# A nanobody against a TlpA family disulfide reductase

The target, a TlpA family protein disulfide reductase from Actinomycetota: MHRRAIAVTTLVGCLLAACSSGKASPFFIRLSGRMPAVSGTTLLGESFGSADYTGKIVVVNFWNYDCPPCRQEQPVLQADWASLRSKGVSFVGVMFVGGVPAWPGDQAAARAYLQQFGVTYPVLVDDHSSIARSFAIQGIPTTVIADGNGQLRFRVLGRVRSGQLEQLINELG

The starting nanobody: DVQLQESGGGLVQAGGSLRLSCAASGSISGFWAVGWWRQAPGKEREFVARIKQDGTIKLADSVKGRFTISIDSAENTLALQMNRLKPEDTAVYYCFAFTWRFYWGQGTQVTVSS

Predicted starting complex, target first:
């Protein structure tokens, strides 16, 4: 009798209430291992590759223009880029497409998004999700931080909050 | 986990119509985007149509004016009305949902005979 009421009601209530509280912070996990290669042509038509991040702390942000929480974090990411770029930190955005070819209009929609939010760091379209797959990315937004020796250090699940990237990067010394 | 099931595929003569449906295990209005992709034999999967959470619709150029995408909130289903079908519309049609990541249905076959 009491087993039915406890299990069902508690689980549903906790999940819904926790998600709606508004005080939740994004959490992160610690990573190890060599950072996978990130390369391609940016949305502005420029080459991007290891020469752009070797020897630097690297922030890799997995996003999509149809992702509401990605839009919510974008001003924070751009502000962090503006502050950190002169301190040996490289940023690259990787547009998540779910393992399929980029669909018609992805380039135009992605460029409009960058213009709307004033994004100034390099952004790649991850055709067939090959970059996301190499990082074992399962959902977005997700932000990965590697150190200046090319080693993975952190994965932020969900949107990045103000001050979070600076704190994590400061931990790297 | 989101589960999606397509229905309404079949054989139709060129110029005819079909209506595809997609049932979802979660509330469709809560997803960031829902829509349709298709895959013809020997080709890569290609975009057909999607609706965003804010109601904004995008259609592939090859189907504009012929296909209509809609949500029935009461039935919690996504629909694709396909009119003036052509042999090149022959494909397996996949329903998708995008929220945090992409979810896919099993696909439904549409065959348009000349």

Numbering is sequential along each chain, with no antibody scheme. The site was mostly loops: a target segment around Asp66 leading into helical Pro68 and Pro69, a largely hydrophobic stretch from Phe96 to Trp103, and Gln138 to Ile140. The nanobody's CDRs reached all three, while its framework covered target Val100, Pro101 and Trp103.

Structures and binding changes alike came from a computer model's assessment of each variant's interface, not from measurement.

## The CDR2 edge

The first substitution, Lys58→Asp, replaced a binder lysine that lay against target Trp103. Predicted association was strongly favored over the starting design, and this became the working design. Asp58 hardly reached the tryptophan, but binder Arg50 gained a salt bridge to target Asp106, plus packing and a hydrogen bond with Tyr65. The charge reversal may have helped position that arginine.

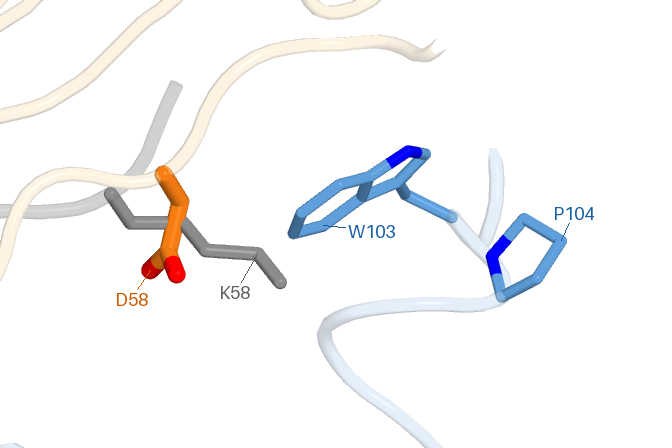
Lys58→Asp beside target Trp103 and Pro104, with the old side chain gray, the new one orange and target residues blue. Here and below, any dashes link polar atoms that lie close in one sampled model; the discussion ignores those that don't recur across predictions.

## Along CDR3

Trp100→Tyr/Arg101→Trp/Phe102→Ile changed three neighbors. Trp100 had rested on target Pro69, Ile140 and Pro141, Arg101 on Gln138, and Phe102 on Phe96 through Gly98. With these in place, predicted binding fell, and they were dropped. Trp101 spread over more of the target, but Tyr100 kept only the backbone hydrogen bond to target Ile140, and Ile102 lost target Val97. No single substitution could be blamed.

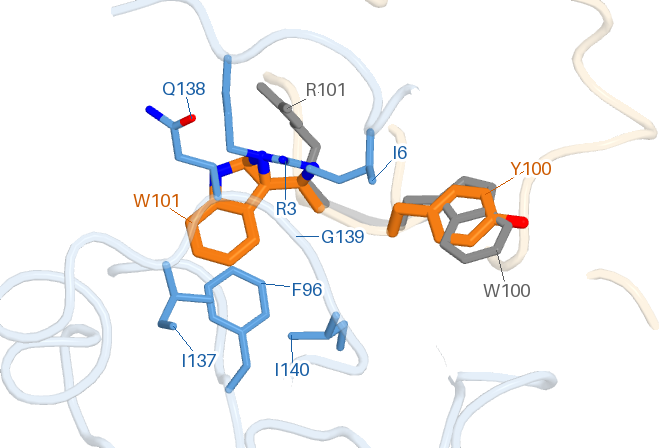
Trp100→Tyr/Arg101→Trp near target Phe96 and Ile137 through Ile140.

Arg101→Phe altered only the residue lying on target Gln138. This variant was predicted to bind more weakly than the working design. The ring covered target Phe96 and Ile137 through Gly139, but binder Arg50 lost its bridge to Asp106. Extra hydrophobic contact here apparently did not pay for the disturbance elsewhere.

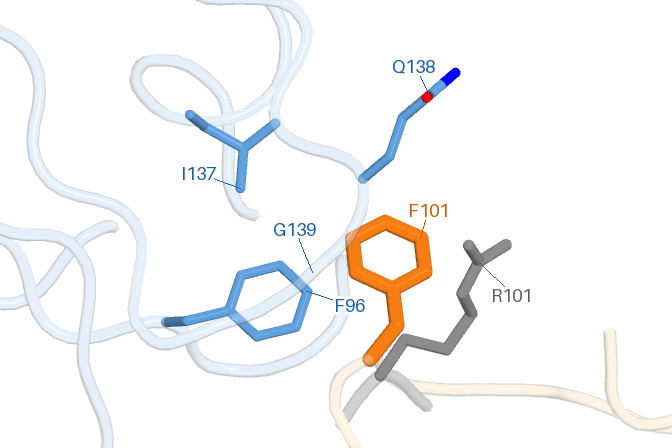
Arg101→Phe with target Phe96, Ile137, Gln138 and Gly139.

Phe98→Ile removed a binder ring seated against target Asn64, Asp66 and Ile140. For modelled binding, it was highly detrimental. Isoleucine only grazed Asp66, suggesting that a shorter, branched side chain could not fill the space.

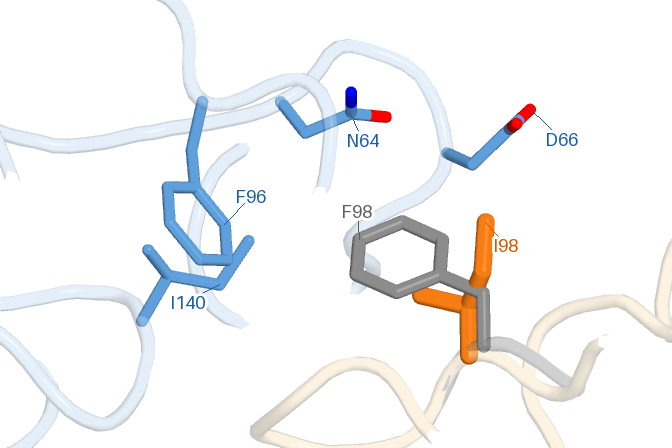
Phe98→Ile among target Asn64, Asp66, Phe96 and Ile140.

Ala33→Ser/Thr99→Tyr/Trp100→Arg involved a CDR1 alanine that brushed target Asp66, a threonine without lasting target contact, and the tryptophan on target Pro69, Ile140 and Pro141. Computed association was favored over the working design, and all three were carried forward. Arg100 gave up the tryptophan's packing but kept the backbone hydrogen bond to Ile140, while binder Arg101 gained target Phe96. Contacts at 33 and 99 were unchanged. The tryptophan seemed dispensable, though the source of the gain was unclear.

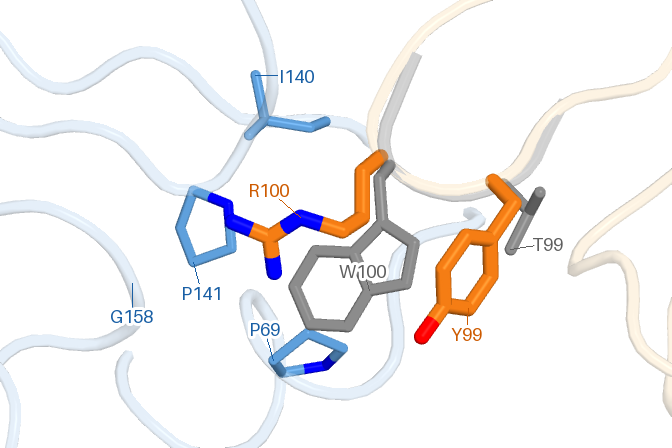
Thr99→Tyr/Trp100→Arg with target Pro69, Ile140, Pro141 and Gly158.

## Around target Asp66

In Trp32→Tyr/Lys52→Ile/Arg101→Tyr, the old tryptophan had covered target Cys67 through Pro69, the lysine had paired with target Asp66, and the arginine had touched target Phe96. Predicted binding fell sharply. The variant could not be placed reliably, so its contacts were unknown. Losing a salt bridge and a broad ring together was one plausible cause.

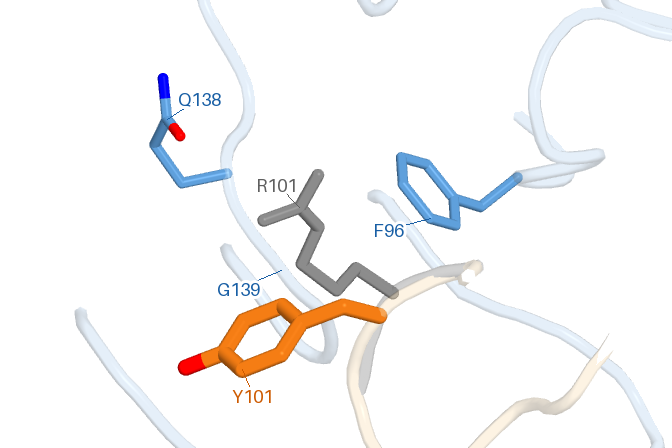
Arg101→Tyr, superimposed on the earlier design's pose, with target Phe96, Gln138 and Gly139.

Lys52→Arg kept the positive charge facing target Asp66. This variant was expected to bind more strongly than the working design, and replaced it. Arg52 retained the salt bridge and added packing on target Tyr65, while binder Trp32 gained contact with Asp66. The longer side chain, with its flat guanidinium, probably served both the carboxylate and the neighboring tyrosine.

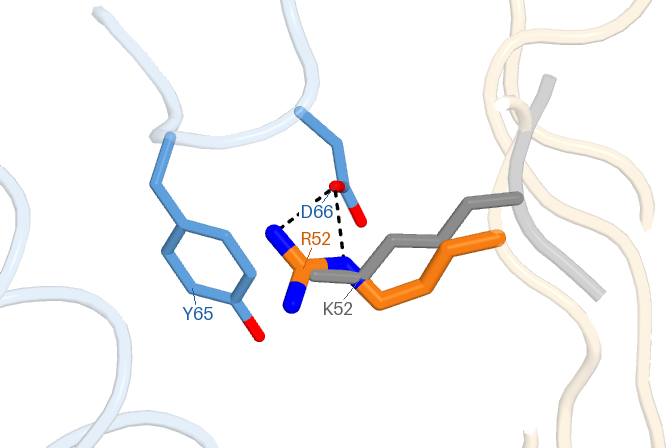
Lys52→Arg beside target Tyr65 and Asp66.

## The CDR3 phenylalanines

Phe102→Ser removed the ring lying across target Phe96, Val97 and Gly98. For predicted binding, this was detrimental. Serine still reached Phe96 and Gly98 but lost Val97, and binder Arg101 came off Phe96. A small polar group presumably covered this hydrophobic loop less well.

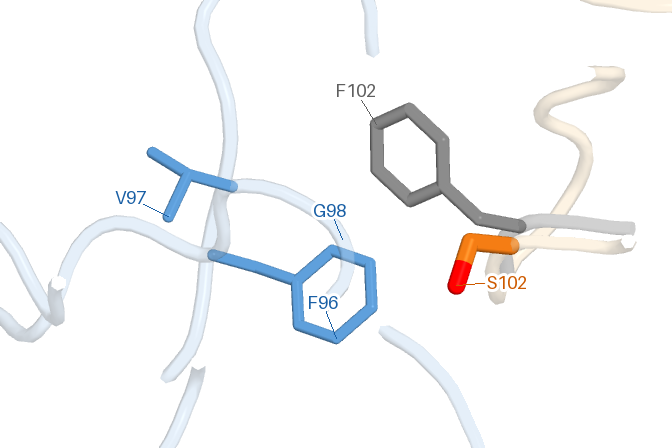
Phe102→Ser against target Phe96, Val97 and Gly98.

Phe98→Tyr added a hydroxyl to the ring touching target Asn64, Asp66 and Ile140. Modelled association was strongly disfavored relative to the working design. The contacts stayed the same and did not explain this, although burying a hydroxyl without a good partner can be costly.

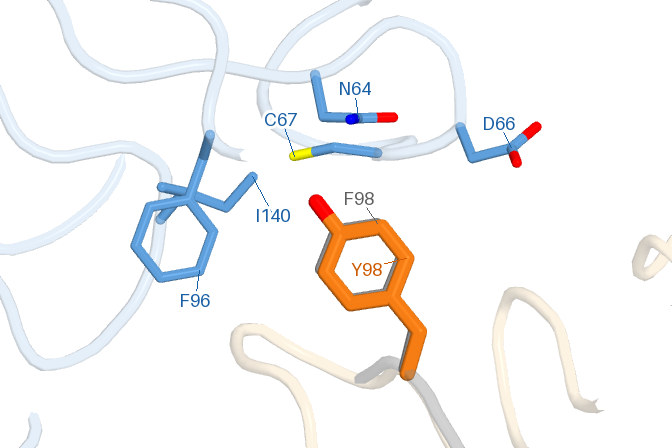
Phe98→Tyr with target Asn64, Asp66, Cys67, Phe96 and Ile140.

Gln53→Ile/Phe98→Trp/Phe102→Ile changed both rings, on the target's Asp66 and Phe96 loops respectively, and a CDR2 glutamine that skimmed target Pro68. Computed binding dropped steeply. Ile53 stayed peripheral, Trp98 traded target Asp66 for Phe96, and Ile102 held only target Gly98. Either ring replacement could have contributed.

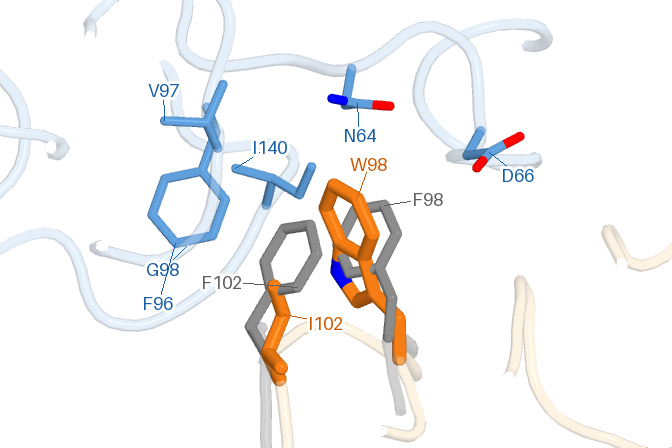
Phe98→Trp/Phe102→Ile with target Asn64, Asp66, Phe96 through Gly98, and Ile140.

Ser33→Pro/Phe98→Trp/Arg101→Glu combined the same tryptophan with changes to the serine near target Asp66 and the arginine on target Phe96. This variant was predicted to bind far more weakly than the working design, and no dependable complex emerged. Backbone restriction, added bulk and charge reversal were all possible causes.

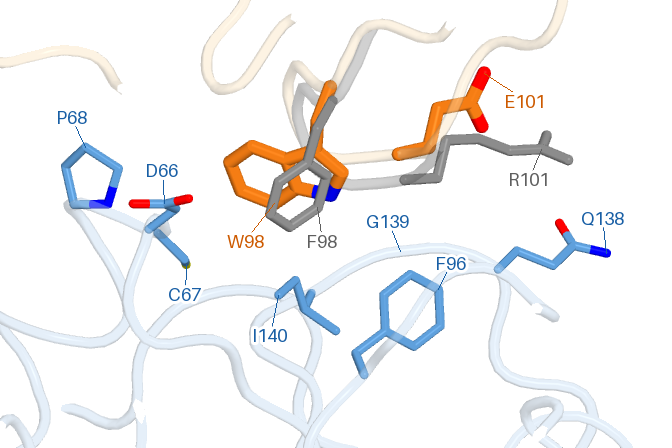
Phe98→Trp/Arg101→Glu, overlaid on the earlier design's pose, near target Asp66, Phe96, Gln138 and Ile140.

Phe98→Trp/Arg100→Lys/Arg101→Ile again enlarged the ring, and replaced the arginines contacting target Ile140 and Phe96. The combination was very detrimental to modelled binding. Trp98 kept the phenylalanine's partners, Lys100 kept the backbone bond, and Ile101 lay on target Gln138. However, binder Arg50 lost target Asp106 and binder Arg52 lost target Tyr65, suggesting that CDR3 changes had unsettled CDR2.

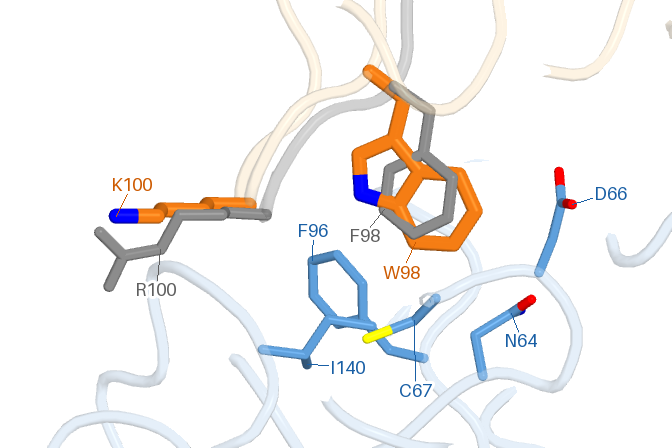
Phe98→Trp/Arg100→Lys with target Asn64, Asp66, Cys67, Phe96 and Ile140.

## The base of CDR2

Arg50→Asn replaced the residue that bridged target Asp66 and Asp106 and hydrogen-bonded to Tyr65. Predicted association was disfavored relative to the working design. Asn50 made no lasting target contact, probably because it was too short and lacked the charge to attract either aspartate.

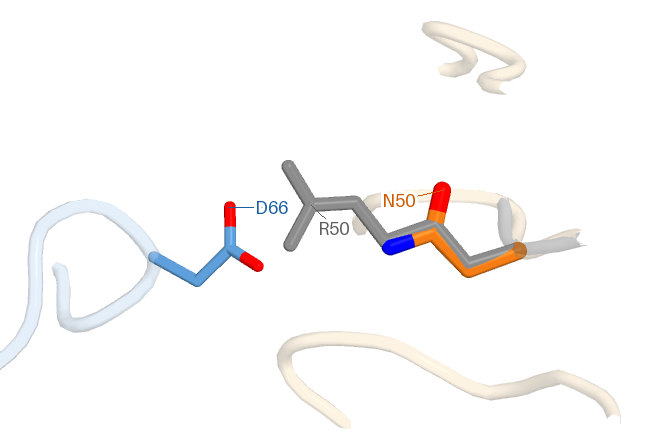
Arg50→Asn near target Asp66, with the old binder superimposed on the new pose.

## CDR3 and CDR1

Phe102→Leu put an aliphatic side chain where the ring spanned target Phe96 through Gly98. With it in place, computed binding fell a long way. Leucine touched only Gly98, binder Trp104 lost its hydrogen bond to that glycine's backbone, and Arg50 lost target Asp106. Since leucine cost more than serine, reaching along the loop seemed to matter more than hydrophobicity alone.

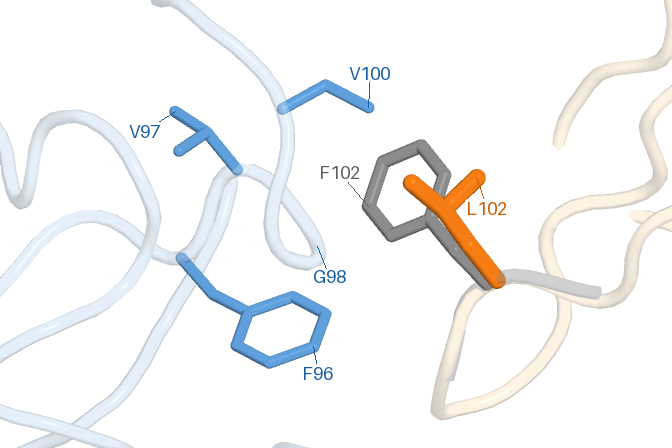
Phe102→Leu beside target Phe96, Val97, Gly98 and Val100.

Tyr99→Ser shrank a binder residue with no persistent target contact. The variant was predicted to bind about as strongly as the working design, which kept its tyrosine. Serine also stayed clear of the target, so the ring introduced earlier appeared to contribute little.

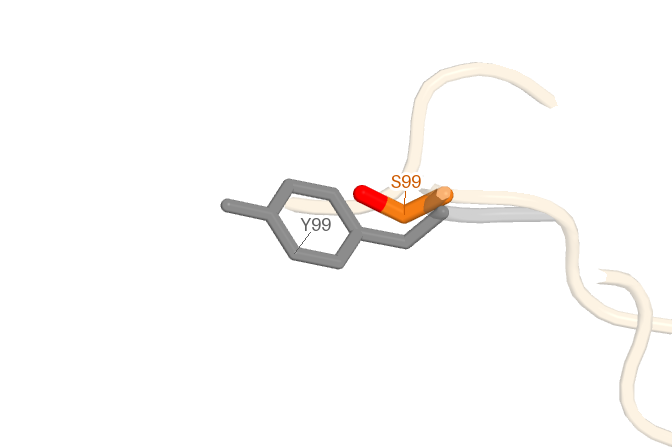
Tyr99→Ser, with no target residue near enough to be drawn.

Trp32→Asp replaced the indole covering target Asp66 through Pro69 and Ile140. For predicted binding, it was severely detrimental, and the binder's placement became uncertain. Aspartate offers prolines no broad face to stack on, and its charge may have repelled target Asp66.

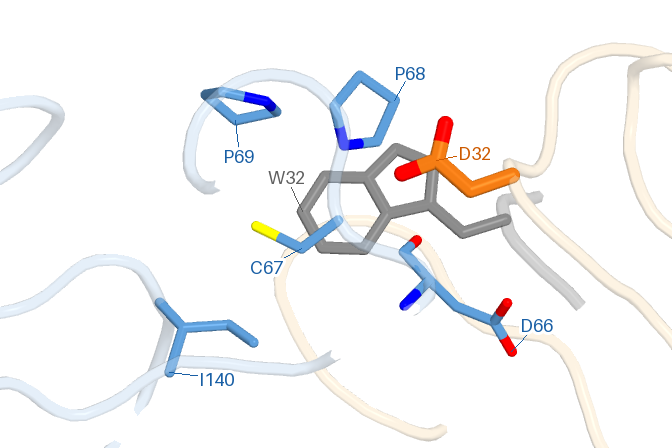
Trp32→Asp with target Asp66 through Pro69 and Ile140.

Trp32→Thr/Phe98→Ala/Phe102→Gly exchanged the rings on the target's proline pair, Asn64 and Phe96 loop for small residues. Computed association was heavily disfavored relative to the working design, with no trustworthy pose. Lost packing was the likely reason, consistent with the single substitutions at each position.

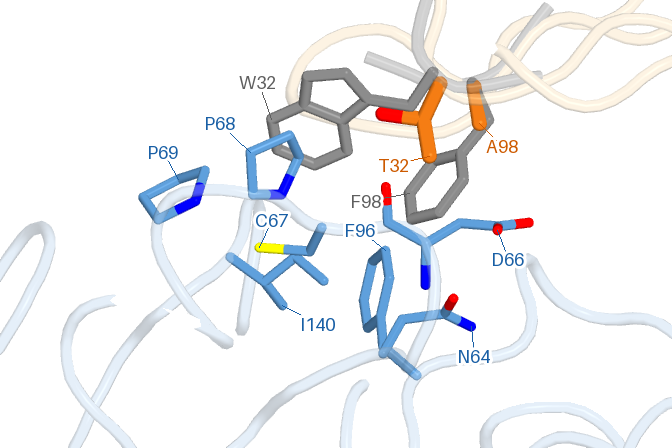
Trp32→Thr/Phe98→Ala, laid over the earlier design's pose, near target Asn64, Asp66 through Pro69, Phe96 and Ile140.

## The whole interface

The best design carried Ala33→Ser/Lys52→Arg/Lys58→Asp/Thr99→Tyr/Trp100→Arg. It was predicted to bind far more strongly than the start, with a confidently modelled interface.

Its sequence: DVQLQESGGGLVQAGGSLRLSCAASGSISGFWSVGWWRQAPGKEREFVARIRQDGTIDLADSVKGRFTISIDSAENTLALQMNRLKPEDTAVYYCFAFYRRFYWGQGTQVTVSS

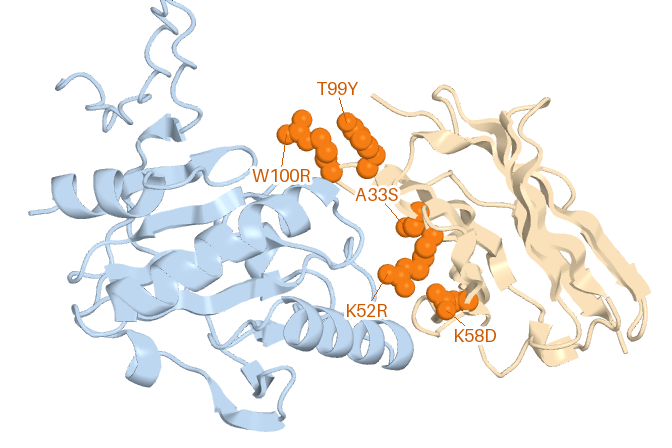
The final complex, with the target pale blue, the binder pale orange and side chains that differ from the start as orange spheres.

The predictions favored arginines at binder positions 50 and 52, facing target Tyr65 and Asp66, with Arg50 also reaching Asp106. Aspartate was much preferred to lysine at 58, apparently through an indirect effect. Alongside this charged cluster they favored three binder rings: Trp32 over the target's Cys67 and prolines, Phe98 against target Asn64, Asp66 and Ile140, and Phe102 along target Phe96 through Gly98. Framework Trp37, Phe47 and Trp104 covered target Val100 and Trp103, but were never varied.

Binder position 100 made its backbone bond to target Ile140 with every side chain tried, and 99 accepted serine as readily as tyrosine. Arginine remained the preferred residue at 101, though only phenylalanine was tested there alone. The predictions argued against shortening Arg50, putting an acid at 32, or swapping either phenylalanine, even for something as similar as tyrosine at 98 or leucine at 102.